The target is an alpha/beta fold family hydrolase from the Patescibacteria group.

Target sequence: MKNAIILHGTSCNPNSFWQPSIKVFLEKKGYTVWVPALPDTDKPDLKKYLPLVLRRGQFNKDTVLIGHSSGSPLVLSILENINTTIHKAILIAGYTKTKNKDDNPLILQKQYNWKKI

Starting nanobody binder, numbered sequentially along the chain: QWQLVESGGGLVQAGGSLRLSCTASGFAVSLMIIGWYRQTAGNEREWVAFITPKGNTFYADSVKGRFTISRDNAKNTVYLQMNSLKPEDTAVYYCAALDQEKGPDYHWGQGTPVTVSS

Modelled complex:
Amino acid sequence: MKNAIILHGTSCNPNSFWQPSIKVFLEKKGYTVWVPALPDTDKPDLKKYLPLVLRRGQFNKDTVLIGHSSGSPLVLSILENINTTIHKAILIAGYTKTKNKDDNPLILQKQYNWKKI
Amino acid sequence: QWQLVESGGGLVQAGGSLRLSCTASGFAVSLMIIGWYRQTAGNEREWVAFITPKGNTFYADSVKGRFTISRDNAKNTVYLQMNSLKPEDTAVYYCAALDQEKGPDYHWGQGTPVTVSS
Repeated sequence: MKNAIILHGTSCNPNSFWQPSIKVFLEKKGYTVWVPALPDTDKPDLKKYLPLVLRRGQFNKDTVLIGHSSGSPLVLSILENINTTIHKAILIAGYTKTKNKDDNPLILQKQYNWKKI
Repeated sequence: QWQLVESGGGLVQAGGSLRLSCTASGFAVSLMIIGWYRQTAGNEREWVAFITPKGNTFYADSVKGRFTISRDNAKNTVYLQMNSLKPEDTAVYYCAALDQEKGPDYHWGQGTPVTVSS
């Protein structure tokens, strides 16, 4: 069965924004959809989120991976750490660097291997 | 035909160290997410650490700063270095290879007991 994983953004939950509508759309297309509840959504943290998703997610050639906002860099980190090529990755309002003087966001990697992704 | 064999468990006093080994056969450890889990009687297995094919490592909050996972591809072996051990670390430690293609499917070793005395 085809599967999709939807990764929500900062200060969001699985029911925020368009995530419920996309979930219904994909289910009508025959996807099994997982929208994990990521912990501590006010401070997204790659070191917390990546192991949660990697331990529990299904990743194969039919998988669609969708990220919104801070969920988008998480998608990129997932792609670097799985041993298979998925069907499609969709990044919505994504970023890999910050322009602000603020602390380096914990969701970002310092470098990404774009050829692996 | 995939097999995982753990070794290195035993009895140690609090504050001590142990190194667990997990040797795989039937597959290369470099191609899988390999992790350590632990279990106390009457409880579900608890995730401790894993290493990804890229070599990135991740730890449960309860062991961060004390445990280190590493991999030796030539020996097809994954290690768990456990330092500053506490009585709360007493458990049977399992090595697991995670198959992600059909959903998370874990291939387990038989476990190695670790006892940390006060």

Every structure and effect described here comes from computational prediction rather than measurement.

## Variant 1: F58W + G103E

Within the binder, F58W + G103E sharply decreases predicted affinity. Originally, F58 in CDR2 rests against target L50 and P51, and the backbone of G103 in CDR3 hydrogen-bonds to target Q58. The variant cannot be placed reliably, so contacts cannot explain the loss. The starting design remains the template, the best design so far, on which the next edits are made.

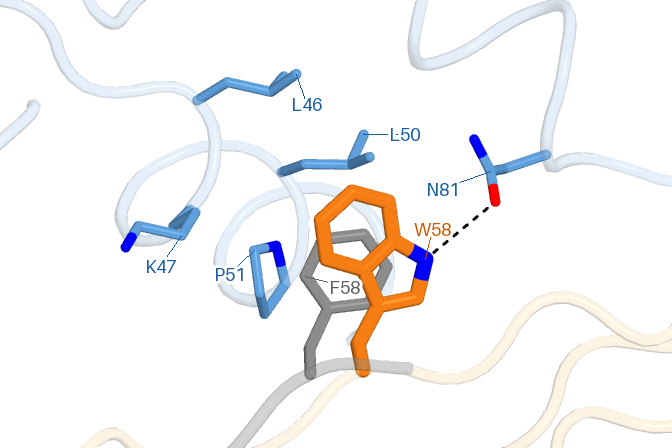
F58W beside target L50 and P51, with the old side chain gray, the new one orange and target residues blue. Throughout, dashed lines are the polar contacts of just the one model drawn; the text counts only contacts that most of the models share.

## Variant 2: I33T + N56D

With I33T + N56D, predicted binding holds. In CDR1, threonine gives up isoleucine's contact with target L54. In CDR2, aspartate keeps asparagine's hydrogen bond to target N81 and also packs against it. New packing by binder K54 and F58 may help offset the lost contact. The template stays.

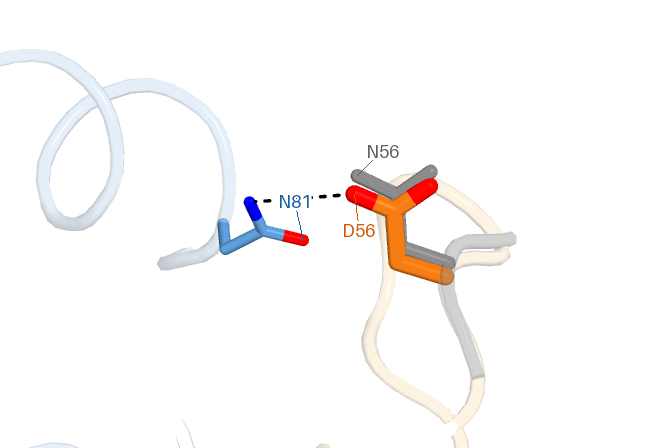
N56D beside target N81.

## Variant 3: Q100Y + P104T

Q100Y + P104T on the binder sends predicted binding up. In CDR3, tyrosine keeps glutamine's hydrogen bond to the target L54 backbone and extends its packing from target F59 to I82. T104 trades proline's contact with target R56 for a bond to the G57 backbone. Backbone-mediated bonds to target Q58, F59 and N60 disappear. Neither edit can be credited alone, and both enter the template.

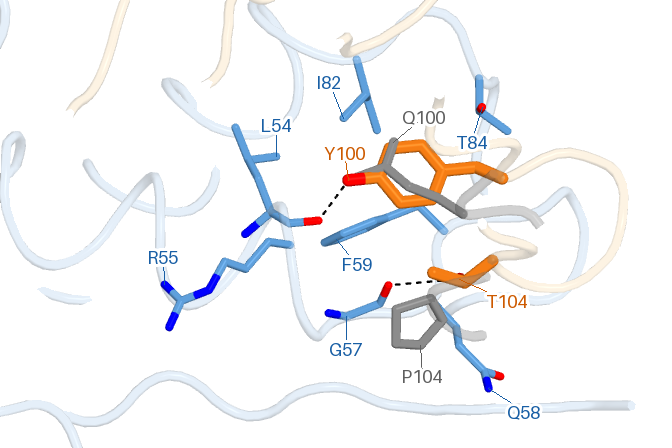
Q100Y + P104T with target L54, G57, F59 and I82.

## Variant 4: T52S + Y106F

Carrying T52S + Y106F, the binder is predicted to fall far below the template. T52 in CDR2 normally packs against and hydrogen-bonds to target N81, while Y106 in CDR3 bonds to the target R55 backbone. The edits remove a methyl and a hydroxyl, respectively. Either loss could matter, but no dependable complex emerges to distinguish them.

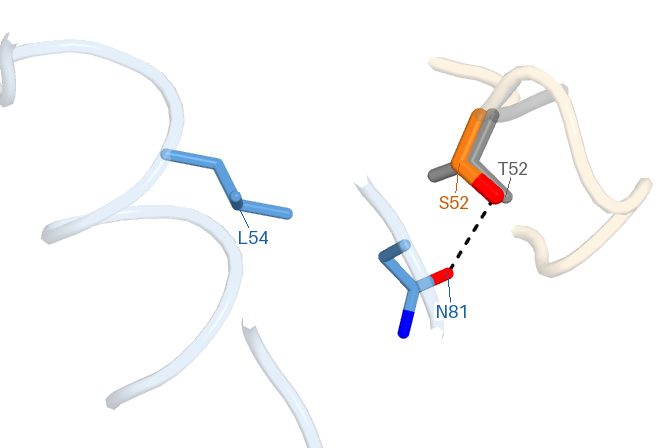
T52S near target L54 and N81.

## Variant 5: K54V + N56G

If K54V + N56G is made, binding is likely to be poorer. In CDR2, valine replaces lysine's salt bridge to target E80 with packing against N81, and glycine loses asparagine's hydrogen bond to N81. Losing these polar contacts together plausibly explains the decline.

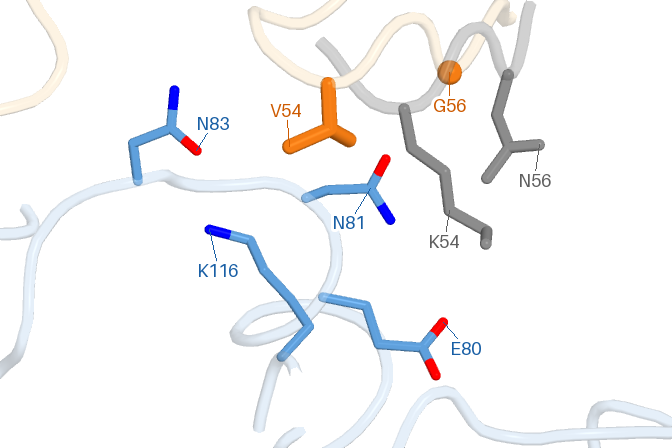
K54V + N56G near target E80 and N81.

## Variant 6: F58Y + G103E

The F58Y + G103E change greatly lowers computed affinity. Binder F58 had packed against target K47, L50 and P51, while G103 only grazed target Q58; their replacements have no trustworthy placement. G103E also appears in variant 1, suggesting that CDR3 needs glycine's small size or flexibility, though neither variant isolates it.

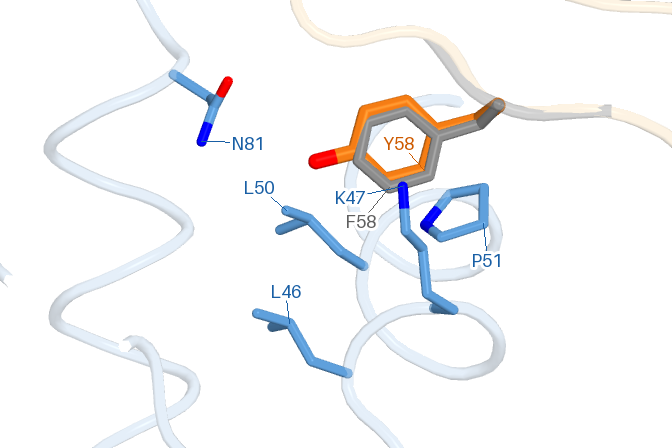
F58Y overlaid on the template's pose, near target K47, L50 and P51.

## Variant 7: I33V + Y100R

For I33V + Y100R, the predicted consequence is much weaker binding. Valine shortens a side chain that touched target L54, and arginine puts a charge where tyrosine lay against target F59 and I82. That nonpolar patch may suit a charge poorly, but the bound arrangement is too uncertain to tell.

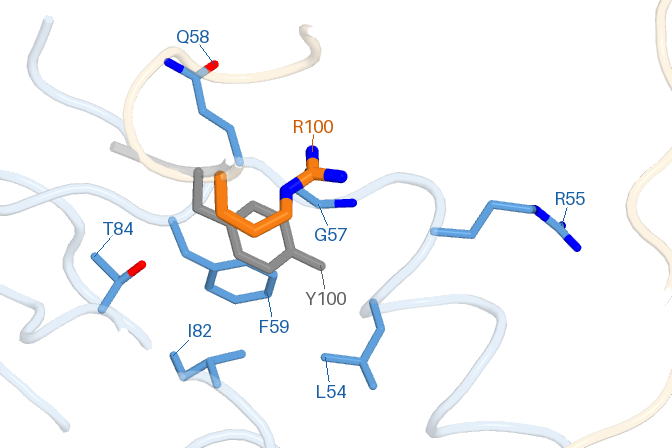
Y100R near target L54, F59 and I82.

## Variant 8: K54Q + L98Q

K54Q + L98Q brings predicted binding down from the template. Q54 still touches target E80 but cannot form a salt bridge. In CDR3, Q98 retains leucine's packing against target R55 and adds a hydrogen bond to the L54 backbone, while binder T104 loses its bond to target G57. The losses apparently outweigh the gain.

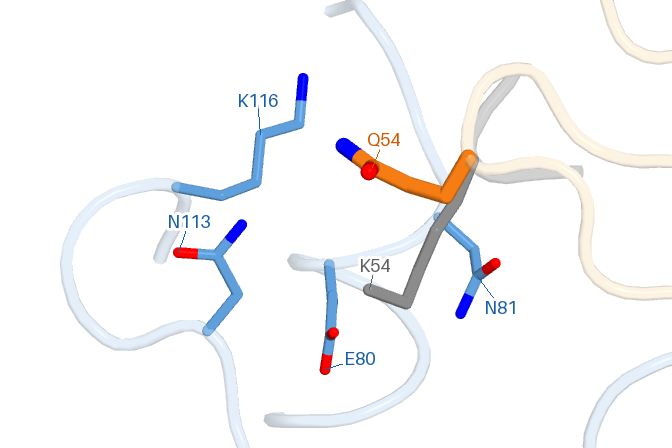
K54Q near target E80, N81 and K116.

## Variant 9: L31N + L98R

With L31N + L98R, the binder is predicted to outperform the template. L31 in CDR1 only brushed target N83, and asparagine finds no lasting contact. Where L98 leaned on target R55, arginine packs against R56 and hydrogen-bonds to the backbone of L54, R55 and G57. Its guanidinium group is well suited to exposed carbonyl oxygens, a plausible source of the gain, though the edits are not separated.

Elsewhere, binder K54 gains bonds to the backbone of target E80 and I82, and binder T52 loses its hold on target N81. Both edits join the template.

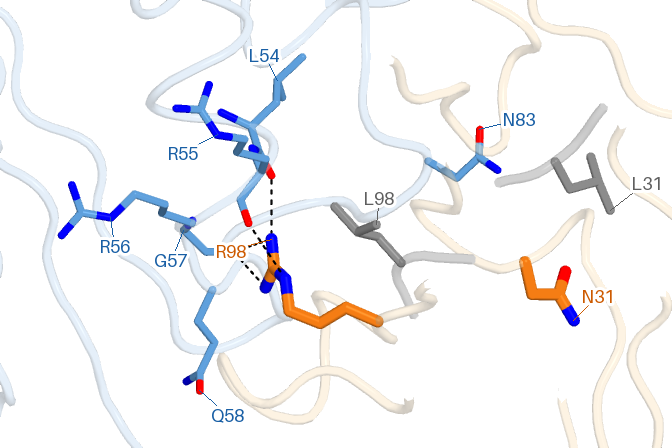
L31N + L98R with target L54 through Q58, and N83.

## Variant 10: F50Y

If F50Y is made, binding is expected to be far poorer. This CDR2 ring packs against target P51, L54 and R55 both before and after, and the new hydroxyl even bonds to the P51 backbone. The contacts do not explain the drop. Possibly, stripping water from the hydroxyl costs more than its hydrogen bond repays.

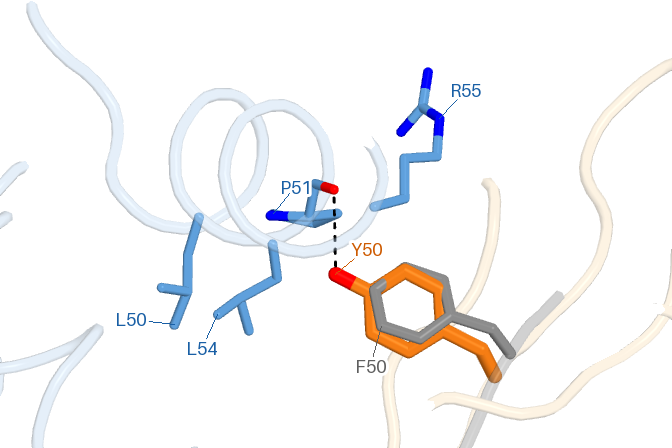
F50Y against target P51, L54 and R55.

## Variant 11: T52I

Within the binder, T52I increases predicted affinity. By now T52 only skims target L54 and N81, whereas the larger, nonpolar isoleucine packs against N81. Filling that space seems to help, even though binder I33 loses contact with target L54, and binder K54 with target I82. This single edit is carried into the template.

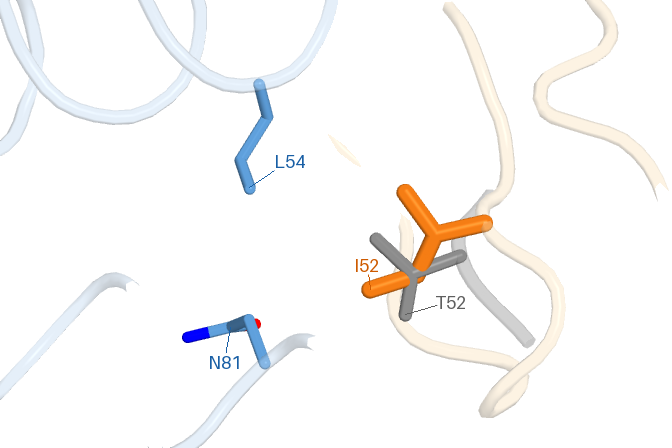
T52I beside target L54 and N81.

## Variant 12: F50Y + Y106K

With F50Y + Y106K, modelled binding worsens. Y50 keeps phenylalanine's packing and adds bonds to the backbone of target P51 and R55. K106 makes no stable contact, forfeiting tyrosine's packing and hydrogen bond at target R55. F50Y was already unfavorable alone, so lysine's share is unclear.

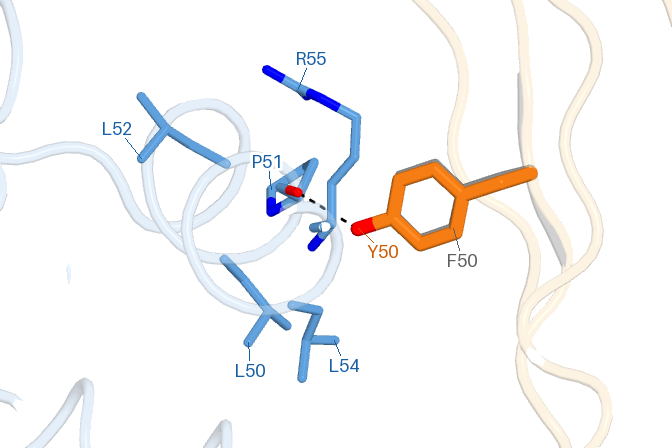
F50Y among target L50, P51, L54 and R55.

## Variant 13: E101Q

E101Q on the binder leaves predicted binding flat. This CDR3 residue keeps its backbone hydrogen bond to target N60 and its packing against T84, but loses the T84 hydrogen bond and N60 packing. Those contacts and the negative charge therefore seem dispensable. The template keeps E101.

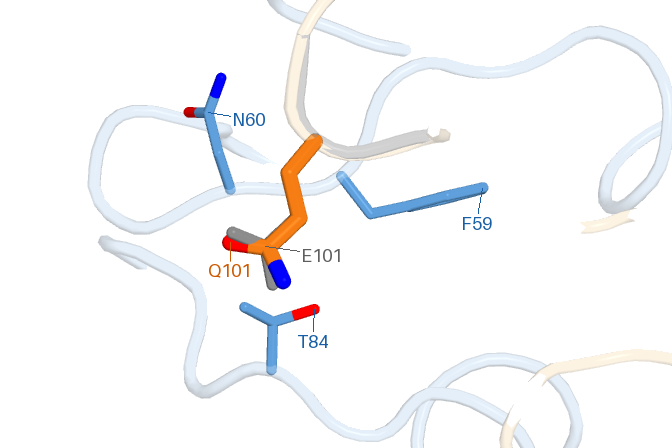
E101Q near target N60 and T84.

## Variant 14: R98T + K102L

Given R98T + K102L, the binder is predicted to underperform the template by a wide margin, and its position on the target is unresolved. K102 in CDR3 had scarcely met target Q58, whereas R98 bonded to the backbone of target L54, R55 and G57. Threonine is probably too short to replace that network.

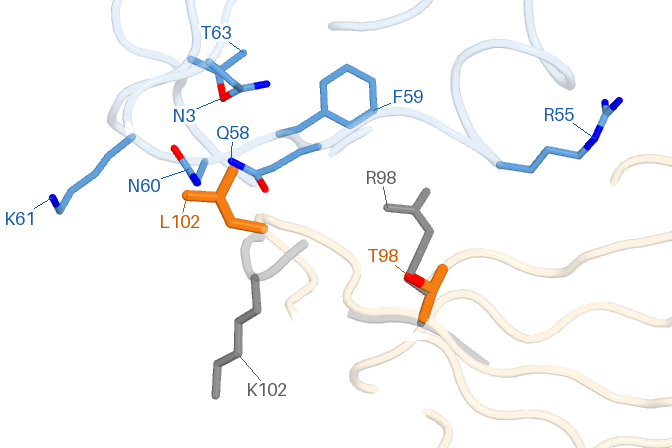
R98T + K102L overlaid on the template's pose, near target R55 and Q58.

## Variant 15: F58N + Y100T

If F58N + Y100T is made, binding is likely to weaken. N58 retains target P51 but loses the ring's contacts with L50 and L54. T100 keeps the backbone pairing with target F59 but loses tyrosine's packing on F59 and I82 and its bond to the N83 backbone. Reduced hydrophobic coverage may be the cause, despite new contacts elsewhere.

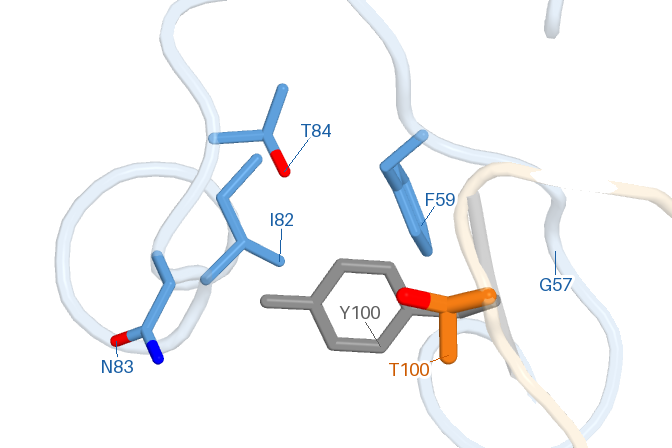
Y100T near target F59, I82 and N83.

## Variant 16: K54N + F58W

The K54N + F58W change leaves computed affinity about the same. N54 hydrogen-bonds to target N81, giving up lysine's bond to the E80 backbone but removing a positive charge near target K116. W58 preserves packing against target L50, P51 and L54 and also reaches N81. Tryptophan's acceptability here casts more suspicion on G103E in variant 1. The template is unchanged.

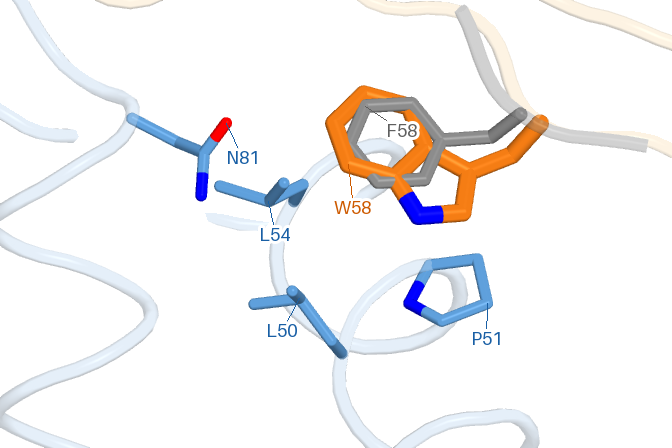
F58W with target L50, P51, L54 and N81.

## Variant 17: R98S + Y100W

For R98S + Y100W, predicted binding worsens greatly, and no convincing complex forms. Serine presumably cannot span the target backbone from L54 to G57 as arginine does, and tryptophan might crowd tyrosine's site at target F59 and I82. The loss of R98 is shared with variant 14, which points to it without isolating it.

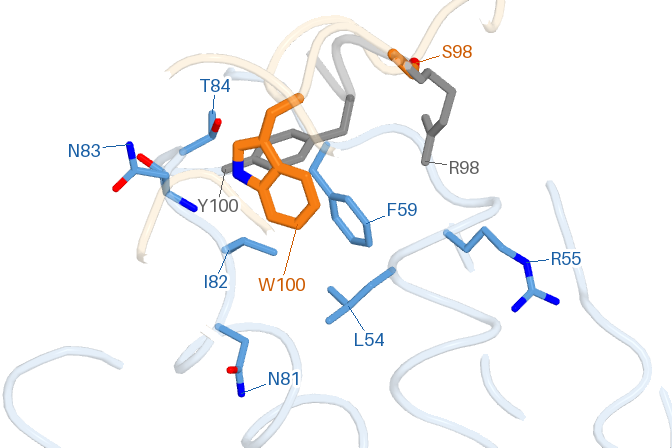
R98S + Y100W near target L54, R55, F59 and I82.

## Variant 18: K54R + F58V

K54R + F58V moves predicted binding down. R54 keeps the bond to target E80 and adds hydrogen bonds to N83 and the I82 backbone, but stays near the like charge of target K116. V58 touches only target P51, abandoning L50 and L54. As in variant 15, extra polar contacts appear unable to make up for lost aromatic packing.

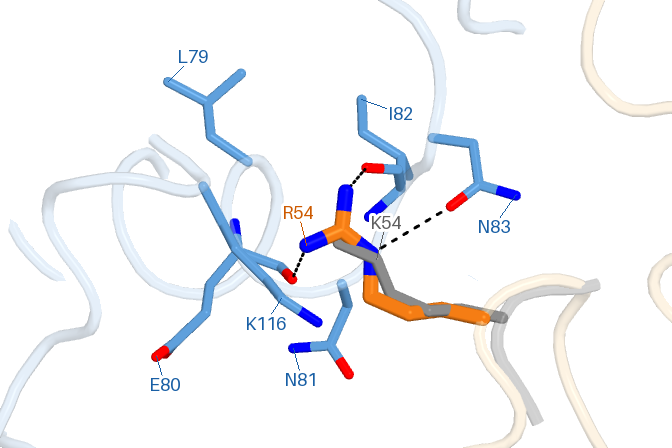
K54R near target E80, I82, N83 and K116.

## Variant 19: A28T + Y100Q

If A28T + Y100Q is made, binding is likely to be comparable. Position 28 in CDR1 has no persistent contact either way. Q100 keeps the backbone pairing and packing with target F59, exchanging tyrosine's I82 and N83 contacts for a bond to the target L54 backbone. Tyrosine thus seems optional here, a caution against crediting it for variant 3. The template stands.

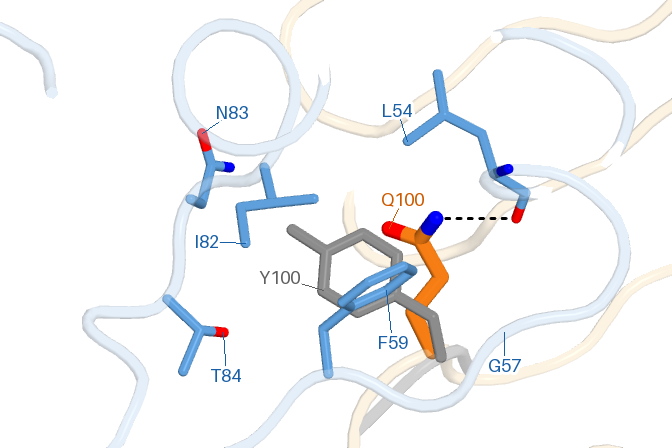
Y100Q near target L54, F59, I82 and N83.

## What the predictions favor

The best design is variant 11, which carries L31N + T52I + L98R + Q100Y + P104T. It is predicted to bind far better than the starting design, with a confidently modelled interface.

Final sequence: QWQLVESGGGLVQAGGSLRLSCTASGFAVSNMIIGWYRQTAGNEREWVAFIIPKGNTFYADSVKGRFTISRDNAKNTVYLQMNSLKPEDTAVYYCAARDYEKGTDYHWGQGTPVTVSS

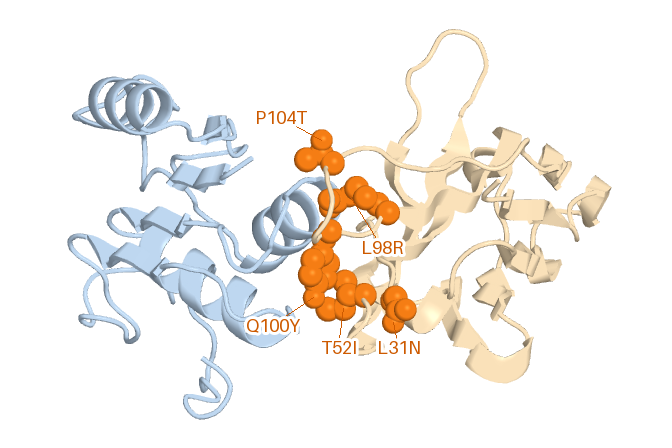
The final complex, with the target pale blue, the binder pale orange and side chains that differ from the start as orange spheres.

The predictions favor aromatic cover over the target's helical L50, P51, L54 and R55, supplied by binder F50, framework W47, and phenylalanine or perhaps tryptophan at 58. Nearby, isoleucine is preferred to threonine at binder 52, and polar side chains at 54 and 56 suit target E80 and N81.

In CDR3, they favor hydrogen bonds to the target's backbone, from a long donor, arginine, at 98 and from Y106. Tyrosine or glutamine at binder 100 can lie against target F59, and binder 101 accepts glutamate or glutamine.

The clearest edit to avoid is F50Y, despite its added hydrogen bonding. Paired edits also argue, less directly, against small side chains at binder 58 or 98, glutamate at 103, and replacing Y106.